# A helical minibinder against a DUF4783 domain

The target is a DUF4783 domain-containing protein from Chitinophagaceae: MKKLYKKILFTILCVFSMSVAVQAQEPLQEVVQYIRGGNVAGMAKYFDKSVGININNNQATYSASQAEIILKDFFTKNVVKDFNVAQSGNRENNAQWAIGDLTTSTGNYQLYVKISMINSKFLIKDFRFEKIDKKPTQ

The starting binder has 64 residues: DPSEELERKRQRLYLMYKPFKEDYENAKRAIEDSGDDDDDSLSDLAELLQLAEKYLAEYERYSQ

The site lies on the target's β-strands and neighbouring loops. Target W97, I99 and Y112 form a hydrophobic patch among charged residues, including R91, E92, D101, K114, R128 and E130. Binder helix 1 lies across the patch, while helix 2 meets target R91 and E92.

All structures and outcomes here are computational predictions, not measurements. Each mutant is made from, and compared with, the best binder so far, called the template.

## 1. F20L, E47N and L48Y

Binder F20 rests against target W97 and Y112, and L48 against target R91. Binder E47 forms a salt bridge with target R91 and a hydrogen bond to the backbone of target E92. The mutant ranks worse. It cannot be placed reliably on the target, and the fault cannot be assigned to one mutation.

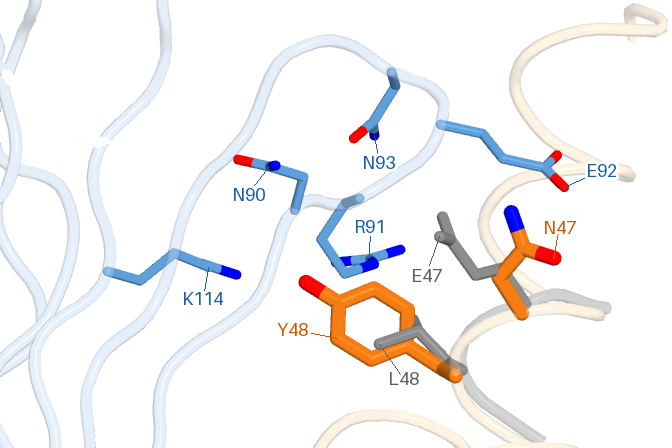
E47N and L48Y laid onto the template's pose near target R91, E92 and K114, with old side chains gray, new ones orange and target residues blue. Dashes in these pictures mark polar contacts in a single prediction; the text goes by what most predictions agree on, which may be fewer bonds.

## 2. P19A

Binder P19 sits within helix 1, against target Y112 and R128. Alanine ranks far better, and this mutant becomes the template. A19 keeps both partners, but the binder settles differently: its R8 reaches target I132, R12 reaches target I99, and Q11 hydrogen-bonds to the backbone of target K131, while F20 leaves target Y112. Proline lacks the amide hydrogen that a helix needs, so alanine probably allows a more regular helix while staying small.

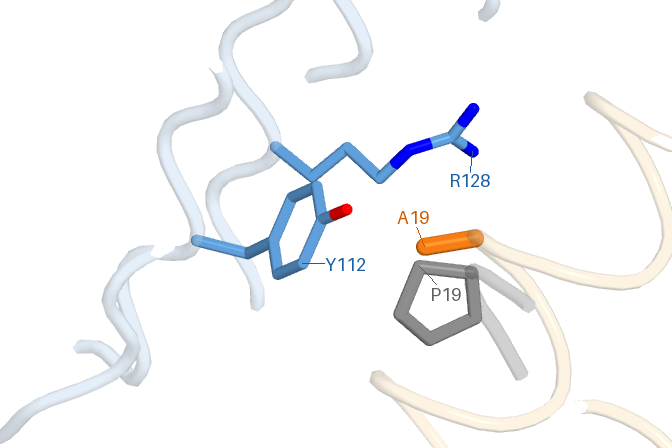
P19A beside target Y112 and R128.

## 3. A19M

Methionine replaces the short binder side chain facing target Y112 and R128. The change is expected to reduce affinity. M19 touches the same partners, but binder Q11 loses target K131 and I132, and L15 loses target Q110. The extra bulk probably props the helix away from the sheet.

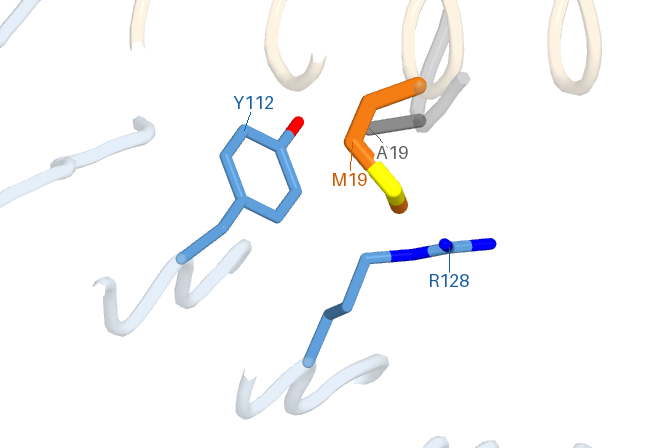
A19M with target Y112 and R128.

## 4. Q11L

Binder Q11 touches target I132 and hydrogen-bonds to the backbone of target K131. With leucine, the ranking is essentially unchanged, and the template stays. L11 lies against target Q110 and E130 instead, and binder K18 loses its salt bridge to E130. New nonpolar contact may offset the lost polar bonds.

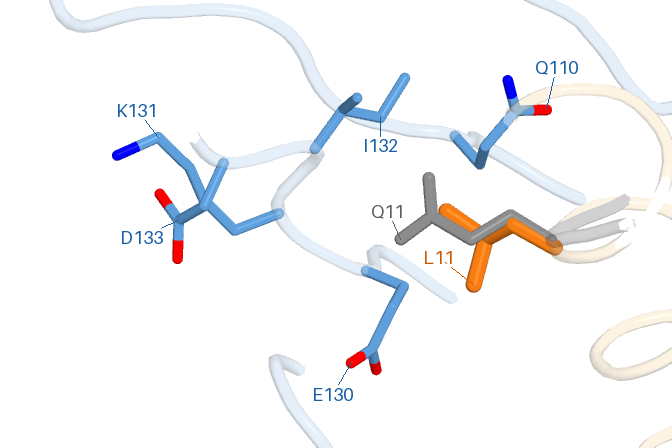
Q11L near target Q110, E130, K131 and I132.

## 5. R12K, A19F and D44A

Binder R12 lies along target A86, I99 and Q110 and pairs with target D101. A19 faces target Y112 and R128, while D44 bonds to target R91 and N93. This mutant ranks far worse, and no dependable binding arrangement emerges. Crowding at position 19 would fit the methionine result, but the other mutations also disturb salt bridges.

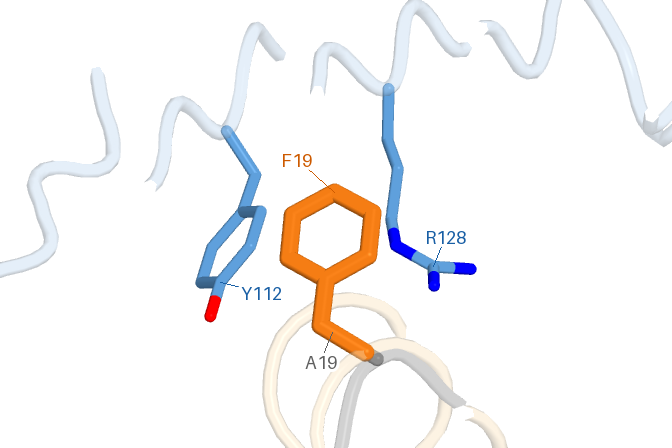
A19F laid onto the template's pose beside target Y112 and R128.

## 6. E7M, R10N and E47I

Binder E7 and R10 have no consistent partners on the target, whereas E47 engages target R91 and E92. Together the mutations are expected to hurt greatly. The mutant's position on the target is uncertain. E47I is the likeliest cause, since isoleucine can form neither side-chain bond, though it is not tested alone.

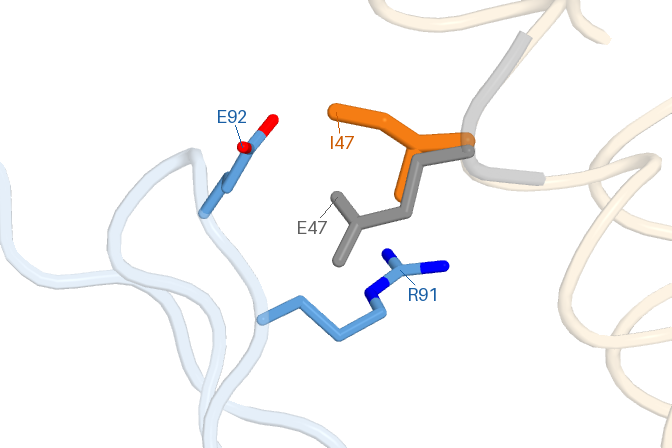
E47I near target R91 and E92.

## 7. E47Q

Binder E47 bridges to target R91 and bonds to the backbone of target E92, despite lying near that residue's negative charge. Glutamine, similar in shape but neutral, ranks far worse. Q47 merely touches E92, with both bonds gone. The carboxylate's interactions apparently outweigh any repulsion from the neighbouring acid.

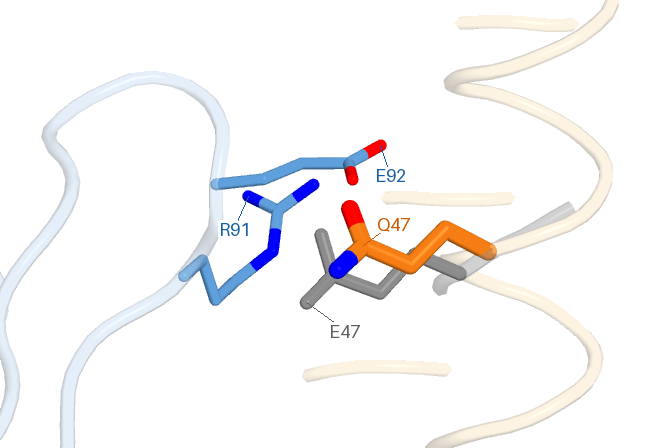
E47Q with target R91 and E92.

## 8. E7Y, E47Y and L48Y

Tyrosines replace binder E7, which has no regular contact, and E47 and L48, which both meet target R91. A large reduction in affinity is expected. Y7 reaches target K135 and P136, Y47 leans on target R91, and Y48 hydrogen-bonds to target K114. These additions probably cannot repay the loss of the glutamate's bonds, although the three effects are not separated.

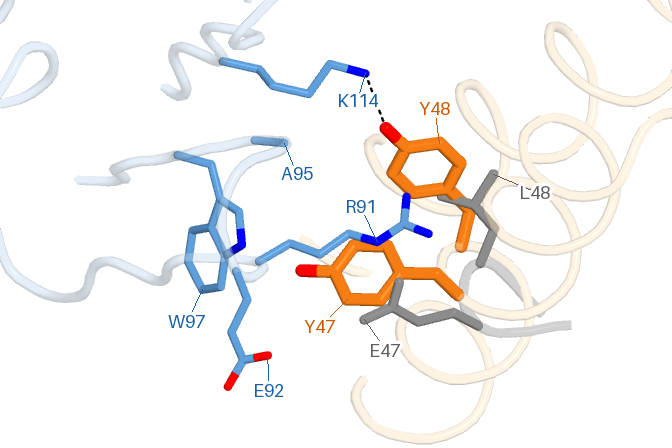
E47Y and L48Y near target R91, E92, W97 and K114.

## 9. F20V

The ring of binder F20 rests on target W97. Valine ranks worse. V20 only grazes target R91, and binder M16 and S43 lose target Q87 and E92, respectively, although D23 gains a salt bridge to R91. A short, branched side chain seems unable to cover the tryptophan as the ring does.

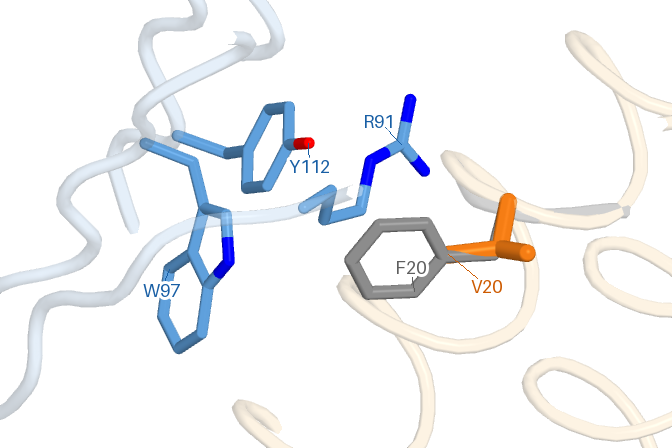
F20V near target R91, W97 and Y112.

## 10. R12E

This mutation reverses the charge of binder R12, which pairs with target D101 and lies along target A86, I99 and Q110. It is expected to hurt. E12 still touches I99 and finds hydrogen bonds to target Q87 and Q110, but the salt bridge disappears, and binder R8 and Q11 leave target I132. A long, positive side chain probably suits a place beside D101 better.

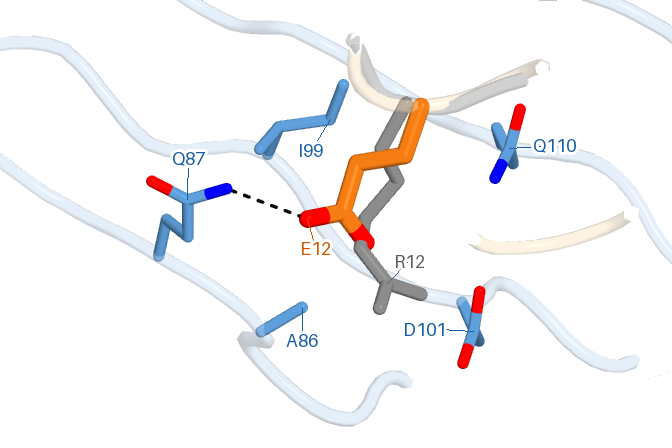
R12E among target A86, Q87, I99, D101 and Q110.

## 11. M16L

Binder M16 contacts target Q87, W97 and I99. Leucine is expected to enhance affinity and joins the template. L16 keeps W97 and I99 and exchanges polar Q87 for target Y112, while binder R12 loses its contact with target Q110. The compact, less flexible leucine probably fits the middle of the hydrophobic patch more closely.

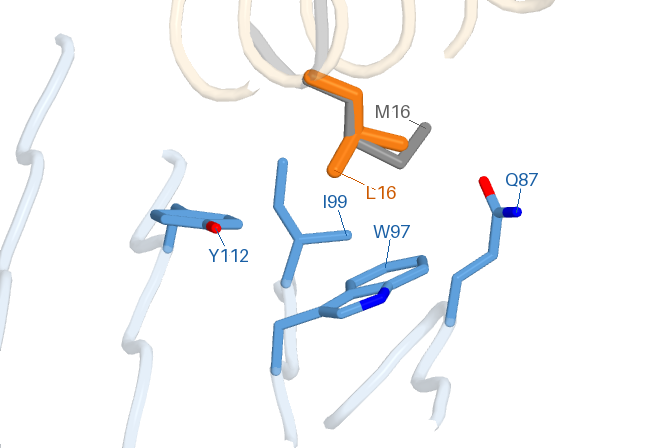
M16L with target Q87, W97, I99 and Y112.

## 12. E47R

Arginine replaces the binder glutamate that holds target R91 and the backbone of target E92. The mutant ranks far worse. R47 does form a salt bridge with E92, but neither it nor binder D44 pairs with R91, and binder S43 loses its hydrogen bond to E92. One new charge pair seems a poor substitute for the network around the glutamate.

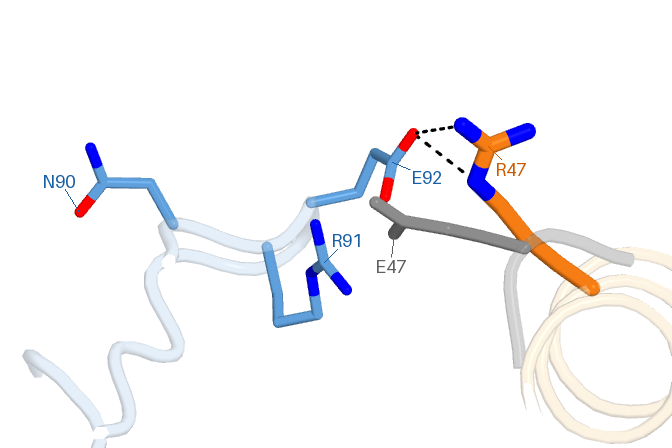
E47R near target N90, R91 and E92.

## 13. D23L

Binder D23 pairs with target K114, close to the like charge of target D126. Leucine is expected to reduce affinity sharply. The prediction no longer settles on a trustworthy complex. The likely cost is the lost salt bridge, which would leave a nonpolar group among charged target residues.

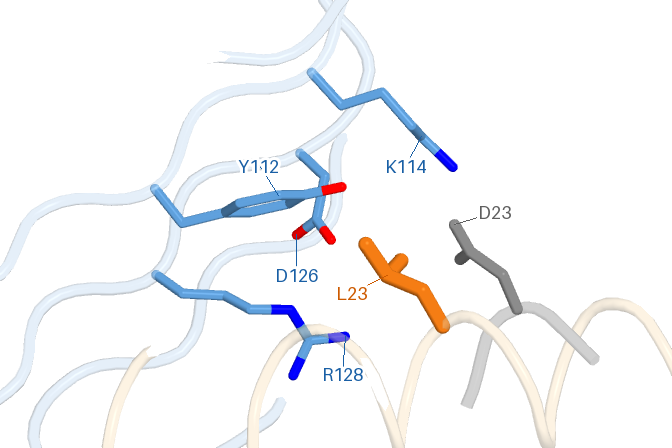
D23L laid onto the template's pose near target K114, D126 and R128.

## 14. Y55H

Binder Y55, on helix 2, only brushes target Q87 and W97. Histidine ranks far worse. H55 makes no lasting contact, and the binder moves, breaking the bonds from its S43 to target E92 and its D44 to target R91. Tyrosine's light contacts hardly explain so large an effect; it may help hold the helices in position.

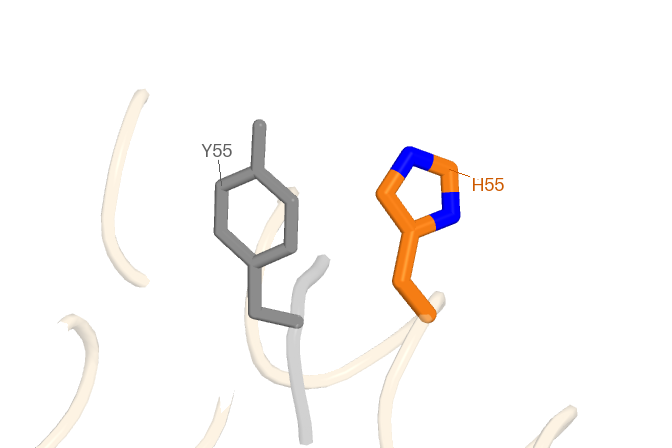
Y55H with the template laid onto the mutant's pose, where no target residue is close enough to be drawn.

## 15. E7N, L15Q and E47K

Binder E7 has no regular partner, L15 nestles among target I99, Q110, Y112, R128 and E130, and E47 engages target R91 and E92. The combination is expected to hurt severely. N7 remains free, Q15 retains only I99, and K47 pairs with E92 in place of R91. The charge reversal resembles E47R and could suffice, so the cost of a polar residue at 15 is unknown.

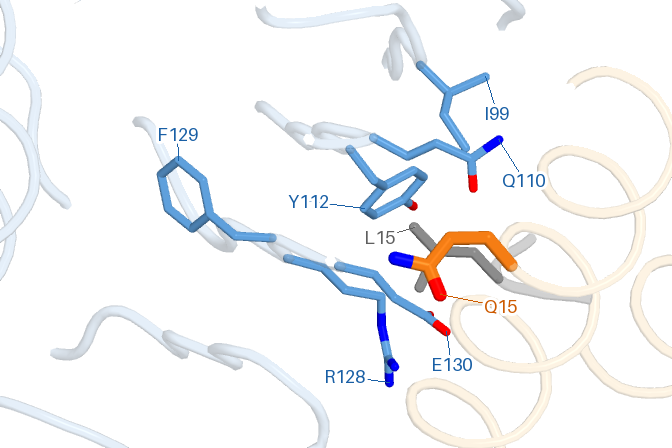
L15Q near target I99, Q110, Y112, R128 and E130.

## 16. L15I, K18R and E22D

Binder L15 spans target I99, Q110, Y112, R128 and E130. K18 bonds to target N57 and E130, while E22 touches target Q59 and pairs with target R128. These conservative changes rank better, and all enter the template. I15 keeps leucine's partners, D22 keeps the salt bridge, and R18 only skims R128. Binder R12 regains target Q110, and Y55 hydrogen-bonds to target Q87. The fit may be subtly improved, but no single mutation can take the credit.

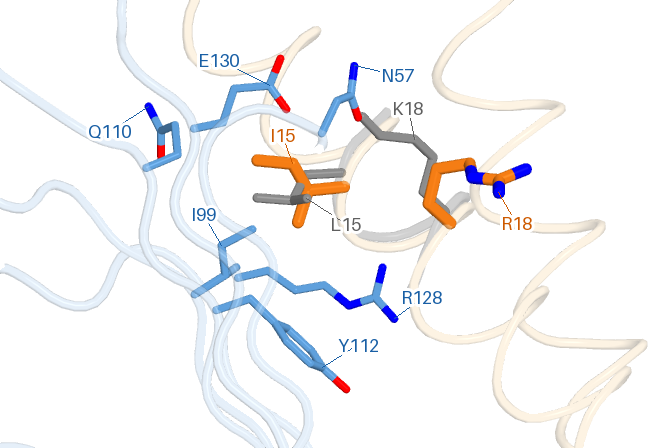
L15I and K18R near target N57, I99, Y112, R128 and E130.

## 17. E4D, Q11S and R18S

Binder E4 touches target K134, and R18 just reaches target R128. Q11 contacts target Q110, E130 and the backbone of K131. Little change in affinity is expected, and the template is retained. D4 forms a salt bridge with K134, S11 keeps only Q110, and S18 remains marginal. Unless gains mask losses, neither Q11's hydrogen bond nor a long side chain at 18 is essential.

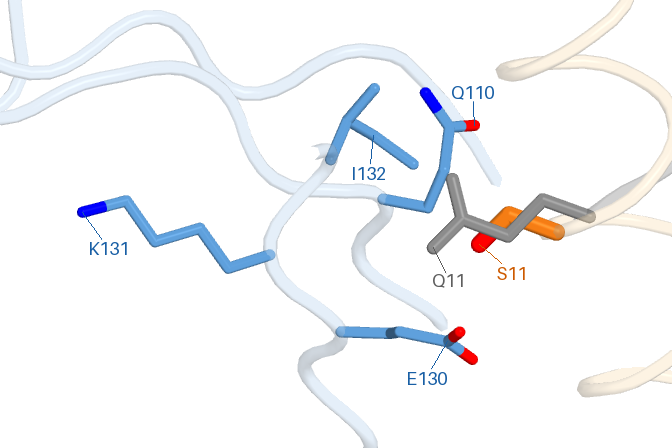
Q11S near target Q110, E130, K131 and I132.

## 18. D1S, Q11V and L13S

Binder D1 and L13 make no persistent target contact, while Q11 meets target Q110, E130 and K131. The mutations are expected to help, and all are carried forward. V11 gives up the K131 hydrogen bond but fits against target Q110, E130 and I132. Binder R12 gains a hydrogen bond to Q110, and Y55 loses its bond to target Q87. Valine is a plausible contributor because neither serine engages the target, but it is not isolated, and leucine here made no clear difference.

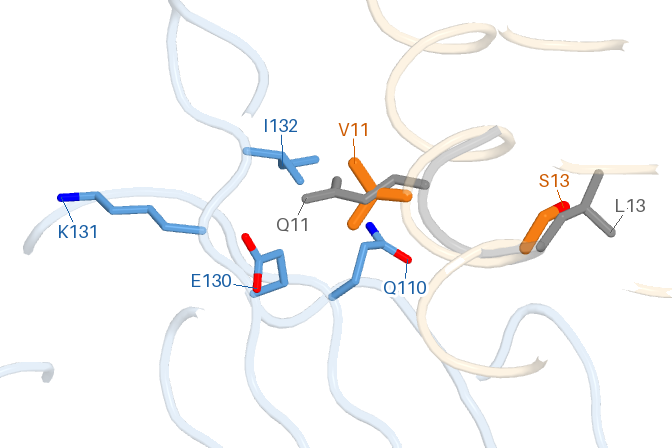
Q11V and L13S, with target Q110, E130, K131 and I132.

## 19. L16R, A19E and L48M

Binder L16 covers target W97, I99 and Y112, A19 faces target Y112 and R128, and L48 touches target R91. The mutant ranks far worse, with no credible placement on the target. Large charged groups on the hydrophobic patch are a likely cause, though the individual effects are unresolved.

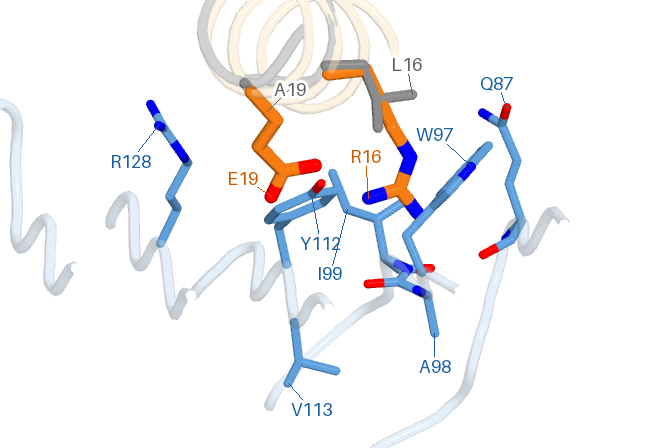
L16R and A19E laid onto the template's pose near target W97, I99, Y112 and R128.

## What the target asks of a binder

The best design is mutant 18, which ranks far better than the start and has a confidently predicted interface. It carries D1S, Q11V, L13S, L15I, M16L, K18R, P19A and E22D: SPSEELERKRVRSYILYRAFKDDYENAKRAIEDSGDDDDDSLSDLAELLQLAEKYLAEYERYSQ

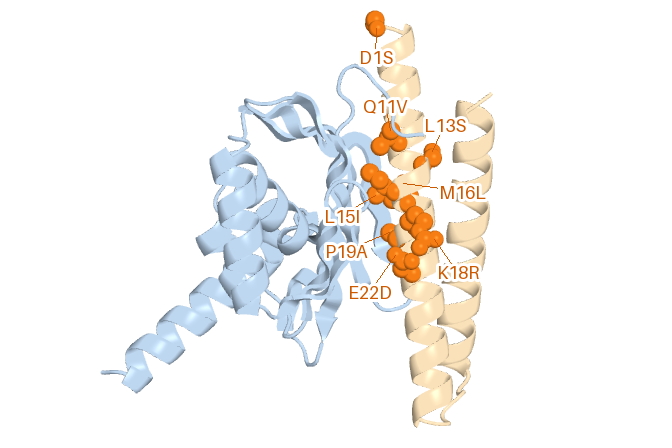
The final complex, with the target pale blue, the binder pale orange and side chains that differ from the start as orange spheres.

The predictions favor a nonpolar face on binder helix 1 over target W97, I99 and Y112: isoleucine or leucine at 15, leucine at 16, a small alanine at 19 and an aromatic ring at 20. Valine at binder position 11 extends this face toward target I132, although positions 11 and 18 appear tolerant.

Around that face, they favor complementary charges: binder R12 for target D101, an acid at 22 for target R128, and binder D23 for target K114. On helix 2, binder E47 engages target R91 and the E92 backbone, supported by binder S43, D44 and L48. Every mutant that replaces E47 ranks worse.

The changes predicted to be worth avoiding in the binder are proline or bulk at 19, shrinking F20 to valine, reversing the charge at 12, removing the acid at 23 or 47, and exchanging Y55 for histidine, even though that tyrosine makes little direct contact.